Client: The target is a DUF952 domain-containing protein from Actinomycetes.

Target sequence: MIYHLAEPADWEQAHDSGAYDSSTRGIRLEQQGFIHACKDHDQLKRVAQTIYADKPQLLLLTMDEEKLEAAGLEVRYEPGDSRDPNSEVFPHIYGGAIPLDLIECERYQA

Starting antibody Fv: VH: EVQLQESGPSLVKPSQTLSLTCSVTGVSITSGVWNWIRKFPGNKFEYMGYITVNGHPQYNPSLKSRISFTRDTSKNQFYLKLNSVTTEDTATYYCAINLLDIWGAGTTVTVSS VL: DVVMTQSPVSLPVSLGDQASISCRSSQSVLDYLGNNELHWFLQKPGQSPKLLIYKAHNRASGVPDRFSGSGSGTDFTFKISRVEAEDLGVYFCFQGLFEDATFGGGTKLEIK

Consultant: All structures and binding outcomes here are computed, and none has been measured.

Client: Numbering each chain sequentially, the first round is heavy-chain V53→T, in CDR-H2, where valine grazes the target's P85. What happens?

Consultant: Predicted affinity is about the same. Threonine also just brushes P85, so swapping a methyl for a hydroxyl seems to matter little here. The starting design remains the current lead.

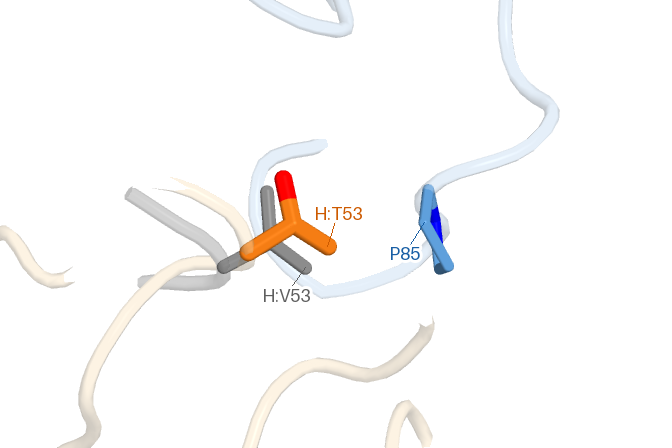
Heavy-chain V53→T beside the target's P85, with the old side chain gray, the new one orange and target residues blue. Only one of the repeated predictions is pictured each time, with dashes for its possible hydrogen bonds; some don't hold up in repeat predictions, and the text doesn't count them.

Client: What about heavy-chain V53→Y, at that same spot near the target's P85?

Consultant: That is expected to be a weaker binder. The ring rests against the target's P79 and P85, but light-chain Y32 loses touch with the target's G80. The extra bulk may shift how the antibody sits.

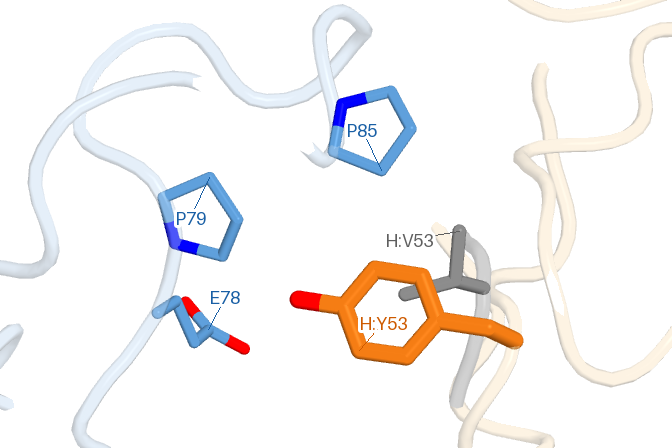
Heavy-chain V53→Y with the target's E78, P79 and P85.

Client: In CDR-L3, light-chain L97 lies against the target's I27. How does L97→T fare?

Consultant: Predicted affinity is lower. Threonine only skims the target's Q32, and light-chain L30 comes away from the target's I51. A short, polar side chain probably cannot replace leucine's hydrophobic contact with I27.

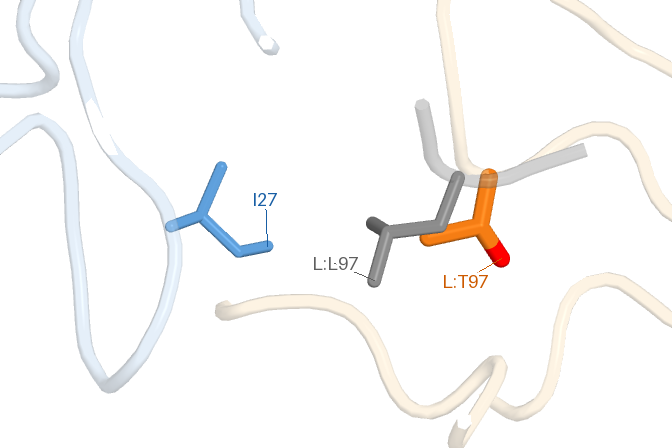
Light-chain L97→T with the target's I27.

Client: Next is light-chain Y32→H + G96→L. In CDR-L1, Y32 touches the target's T24, H36, G80 and F90 and hydrogen-bonds to its H36 and H92. In CDR-L3, G96's backbone hydrogen-bonds to the target's R83.

Consultant: The pair gives a lower predicted affinity. Histidine meets the target's H36 and I51 and bonds to its G80 backbone, but gives up F90. Leucine keeps the backbone bond and adds contact with R83, while heavy-chain Y47 stops packing against that arginine. Either mutation could be responsible.

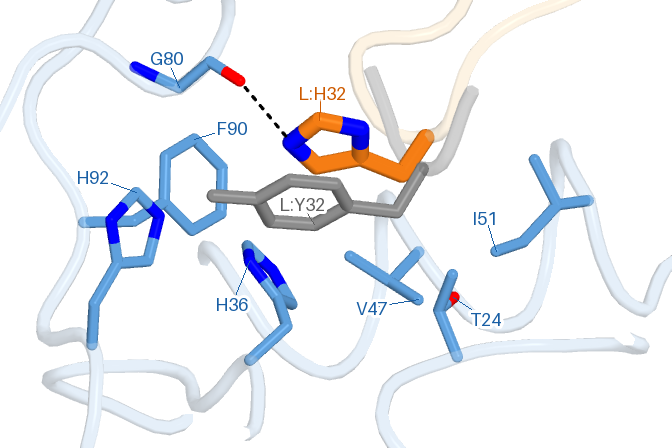
Light-chain Y32→H with the target's T24, H36, V47, I51, G80, F90 and H92.

Client: And heavy-chain N98→S + light-chain E99→D? N98, in CDR-H3, rests on the target's P85. E99, in CDR-L3, touches the target's Q31 and Q32, with a backbone-to-backbone hydrogen bond to Q31.

Consultant: We expect a weaker binder. Serine hardly reaches the target's R83 and P85, and aspartate loses the backbone bond, only grazing Q31. Shortening both side chains may loosen the fit, though their effects cannot be separated.

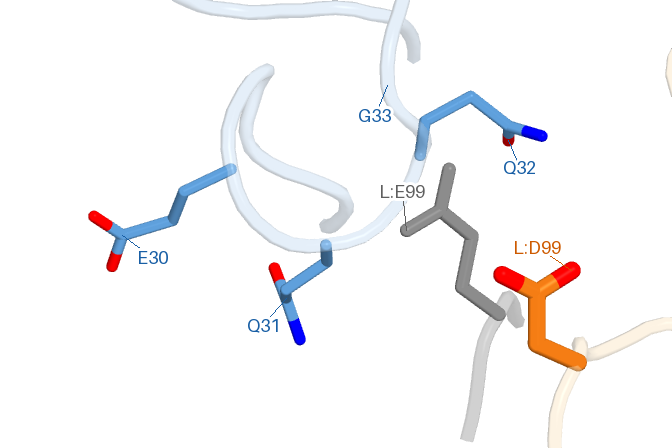
Light-chain E99→D with the target's E30, Q31, Q32 and G33.

Client: Light-chain G34, in CDR-L1, brushes the target's T50 and I51. What does G34→L do?

Consultant: It lowers predicted affinity. Leucine settles against T50 and new hydrogen bonds appear elsewhere, but light-chain L30, Y32 and L33 lose their links to the target's I51, H92 and G80, respectively. The loop may need glycine's small size or flexibility.

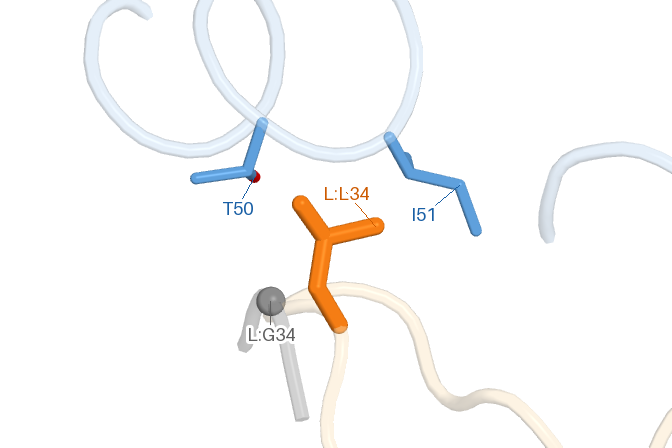
Light-chain G34→L with the target's T50 and I51.

Client: How about light-chain Y32→W + L33→P? Y32 sits by the target's H36, and L33 covers the target's G80 and F90.

Consultant: This is expected to bind more weakly. Tryptophan hydrogen-bonds to the target's T24 and reaches its A37, C38, V47 and I51, while proline keeps only F90. Light-chain Q27 and F98 both lose the target's Q31. The larger ring or the rigid proline could be displacing the loops.

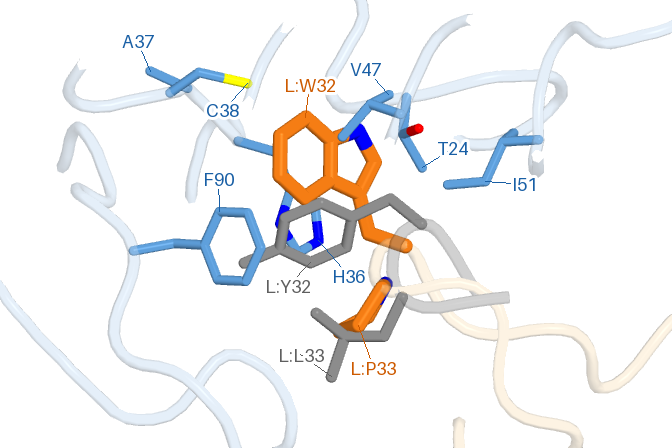
Light-chain Y32→W + L33→P with the target's T24, H36, A37, C38, V47, I51 and F90.

Client: Then light-chain G96→A alone, where the backbone bonds to the target's R83?

Consultant: Predicted affinity is essentially unchanged. The bond survives and alanine adds contact with R83, so a methyl appears to fit without helping. The starting design is still the current lead.

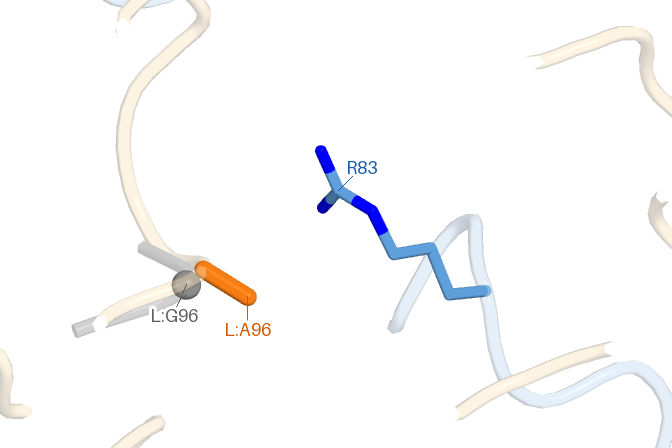
Light-chain G96→A with the target's R83.

Client: Now heavy-chain V53→T + light-chain E37→Q. V53 skims the target's P85, and E37, in CDR-L1, sits close to the target's D81, another negative charge.

Consultant: Predicted affinity is higher, and this becomes the current lead, with both mutations kept. Threonine still only brushes P85, while glutamine hydrogen-bonds to D81. Since V53→T alone made little difference, the gain probably comes from replacing charge repulsion with a hydrogen bond.

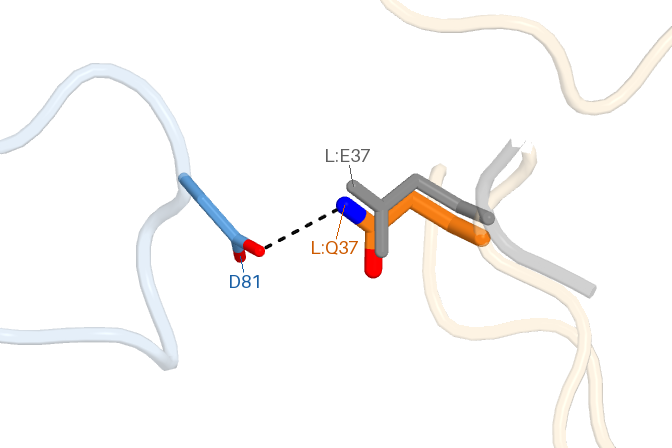
Light-chain E37→Q with the target's D81.

Client: Light-chain K55, in CDR-L2, forms salt bridges with the target's D81 and D84. What comes of K55→W?

Consultant: A weaker predicted binder than the current lead. Tryptophan scarcely meets either aspartate, and light-chain Y32 loses its hydrogen bond to the target's H36. This acidic patch likely favors a positive partner.

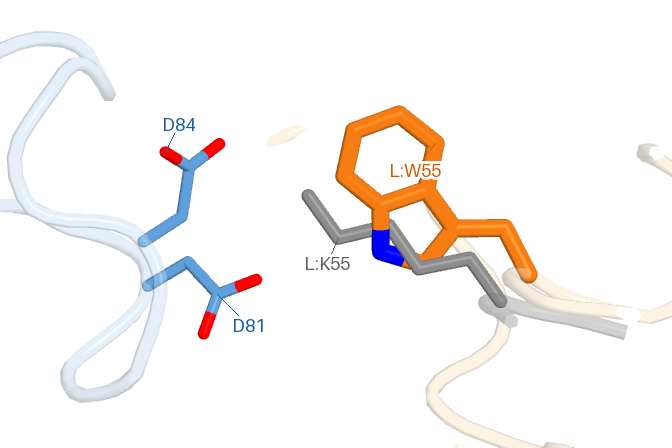
Light-chain K55→W with the target's D81 and D84.

Client: And heavy-chain T52→D, in CDR-H2, where threonine has no consistent contact with the target?

Consultant: Predicted affinity holds about level, and the mutation is not kept. Aspartate lands near the target's E78, yet the like charges carry no clear cost, perhaps because water screens them at this edge.

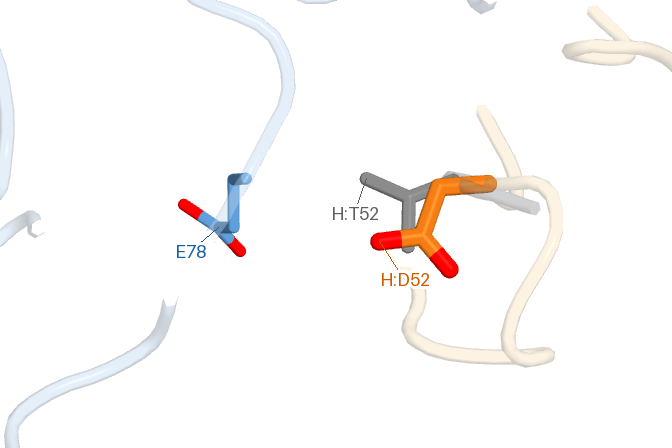
Heavy-chain T52→D with the target's E78.

Client: What about light-chain Y32→I? In the current lead, tyrosine hydrogen-bonds to the target's H36 and H92 and lies against its H36, G80 and F90.

Consultant: The result is expected to be a stronger binder and takes over as the current lead. Isoleucine gives up the hydrogen bonds but nestles against the target's H36, V47 and F90. A compact hydrophobic side chain may suit this largely nonpolar pocket better. Histidine and tryptophan came with other mutations, so they are not clean comparisons.

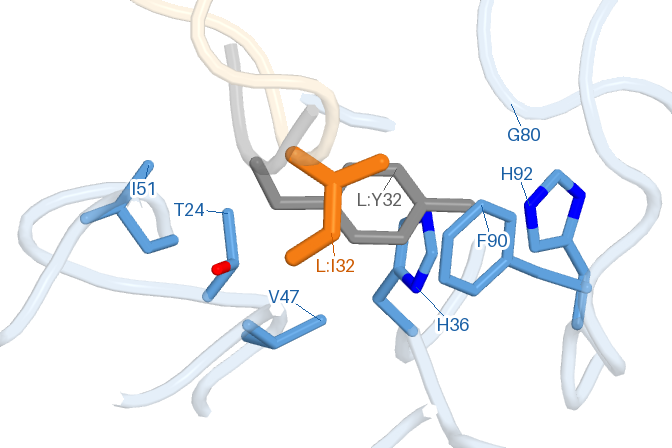
Light-chain Y32→I with the target's T24, H36, V47, I51, G80, F90 and H92.

Client: Heavy-chain V33, in CDR-H1, sits against the target's R83. How does V33→W turn out?

Consultant: Predicted affinity is far lower. No reliable binding arrangement emerges, so the new contacts are unknown. Tryptophan plausibly crowds the space that R83 occupies.

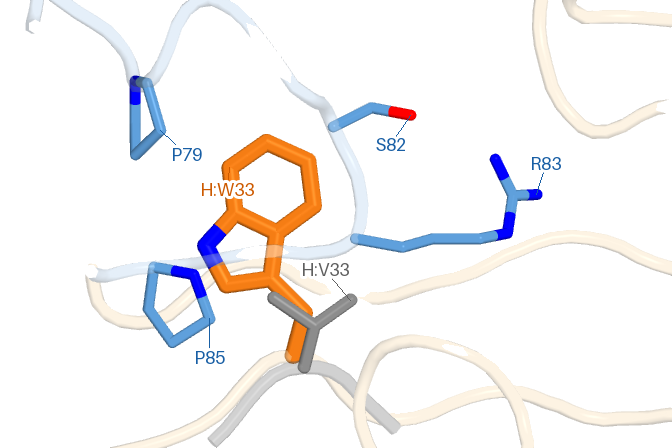
Heavy-chain V33→W with the target's P79, S82, R83 and P85.

Client: And light-chain E99→I? Glutamate's steady contact at this point is its backbone bond with the target's Q31.

Consultant: Predicted affinity rises, making this the current lead. Isoleucine keeps that bond and adds side-chain contact with Q31. Light-chain Q27 gains a bond to the target's G26 backbone and light-chain I32 reaches the target's T24, though heavy-chain Y50 leaves the target's R83. Closer packing may explain the gain, possibly helped by removing a negative charge near the target's E30.

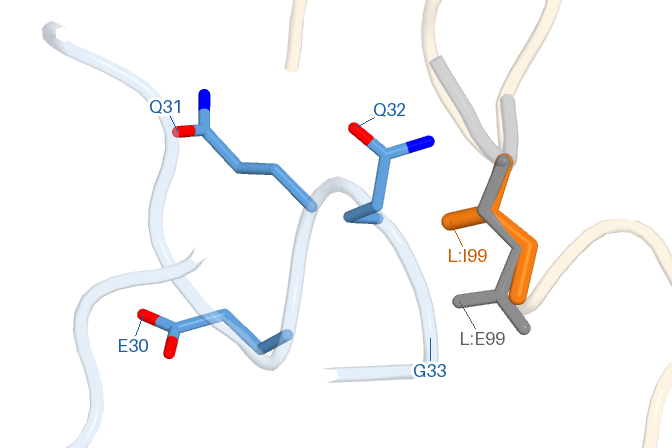
Light-chain E99→I with the target's E30, Q31, Q32 and G33.

Client: Light-chain F94, in CDR-L3, only just meets the target's R83. What about F94→M?

Consultant: The expectation is a weaker binder. Methionine makes no lasting target contact. Some contacts with R83 appear elsewhere, but heavy-chain N35 loses its hydrogen bond to it, and light-chain Q27 and I99 lose contacts with the target's Q31. The ring may support the shape of the binding site from behind.

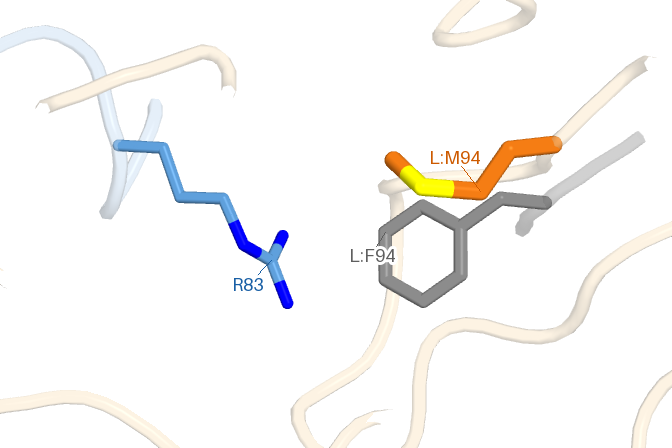
Light-chain F94→M with the target's R83.

Client: And heavy-chain S31→R, in CDR-H1, where serine grazes the target's P85?

Consultant: There is no real change in predicted affinity, so the current lead stands. Arginine also just skims P85 and apparently finds no acidic partner.

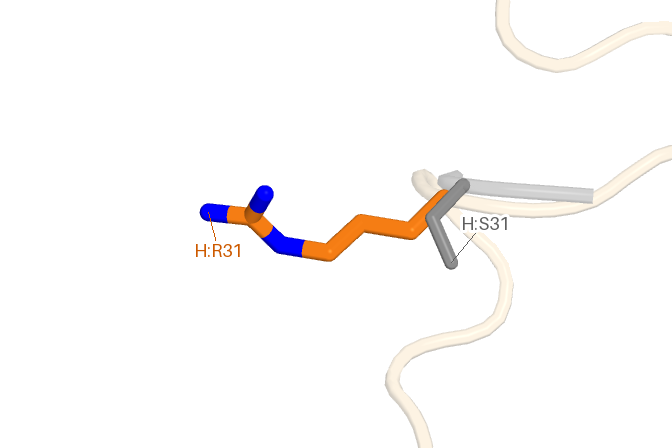
Heavy-chain S31→R, with no target residue near enough to be drawn.

Client: Which design comes out best overall?

Consultant: The one carrying heavy-chain V53→T + light-chain Y32→I + E37→Q + E99→I. Its predicted affinity is far higher than the starting design's, and its interface is modelled with confidence.

Final sequence: VH: EVQLQESGPSLVKPSQTLSLTCSVTGVSITSGVWNWIRKFPGNKFEYMGYITTNGHPQYNPSLKSRISFTRDTSKNQFYLKLNSVTTEDTATYYCAINLLDIWGAGTTVTVSS VL: DVVMTQSPVSLPVSLGDQASISCRSSQSVLDILGNNQLHWFLQKPGQSPKLLIYKAHNRASGVPDRFSGSGSGTDFTFKISRVEAEDLGVYFCFQGLFIDATFGGGTKLEIK

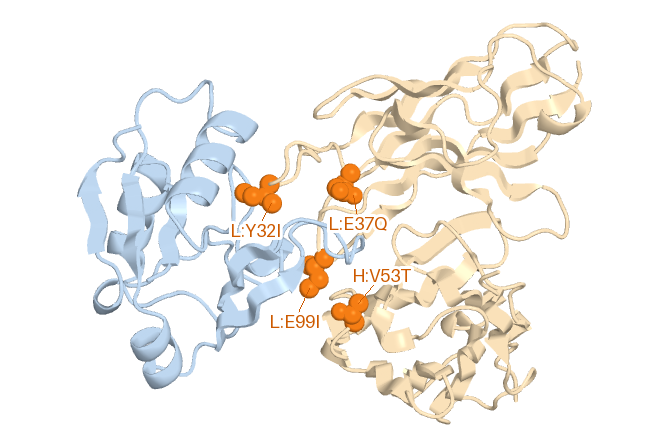
The final complex, with the target pale blue, the antibody pale orange and side chains that differ from the start as orange spheres.

Client: So what does this target want from a binder?

Consultant: The predictions favor a snug site for the target's R83, with small heavy-chain V33 alongside and hydrogen bonds from heavy-chain N35, heavy-chain Y47 and the backbones of heavy-chain L99 and light-chain G96. Facing the target's D81, they favor positive light-chain K55 and neutral, hydrogen-bonding light-chain Q37.

Hydrophobic side chains carry much of the rest: light-chain I32 against the target's H36, V47 and F90, light-chain L97 on the target's I27, and light-chain I99 on the target's Q31, with its backbone bond intact.

The predictions argue against large rings at heavy-chain 33 and 53, an acid at light-chain 37, and giving up light-chain G34, K55, F94 or L97 for the replacements tried. Extra contact at one position is no guarantee of higher predicted affinity, especially when contacts are lost elsewhere.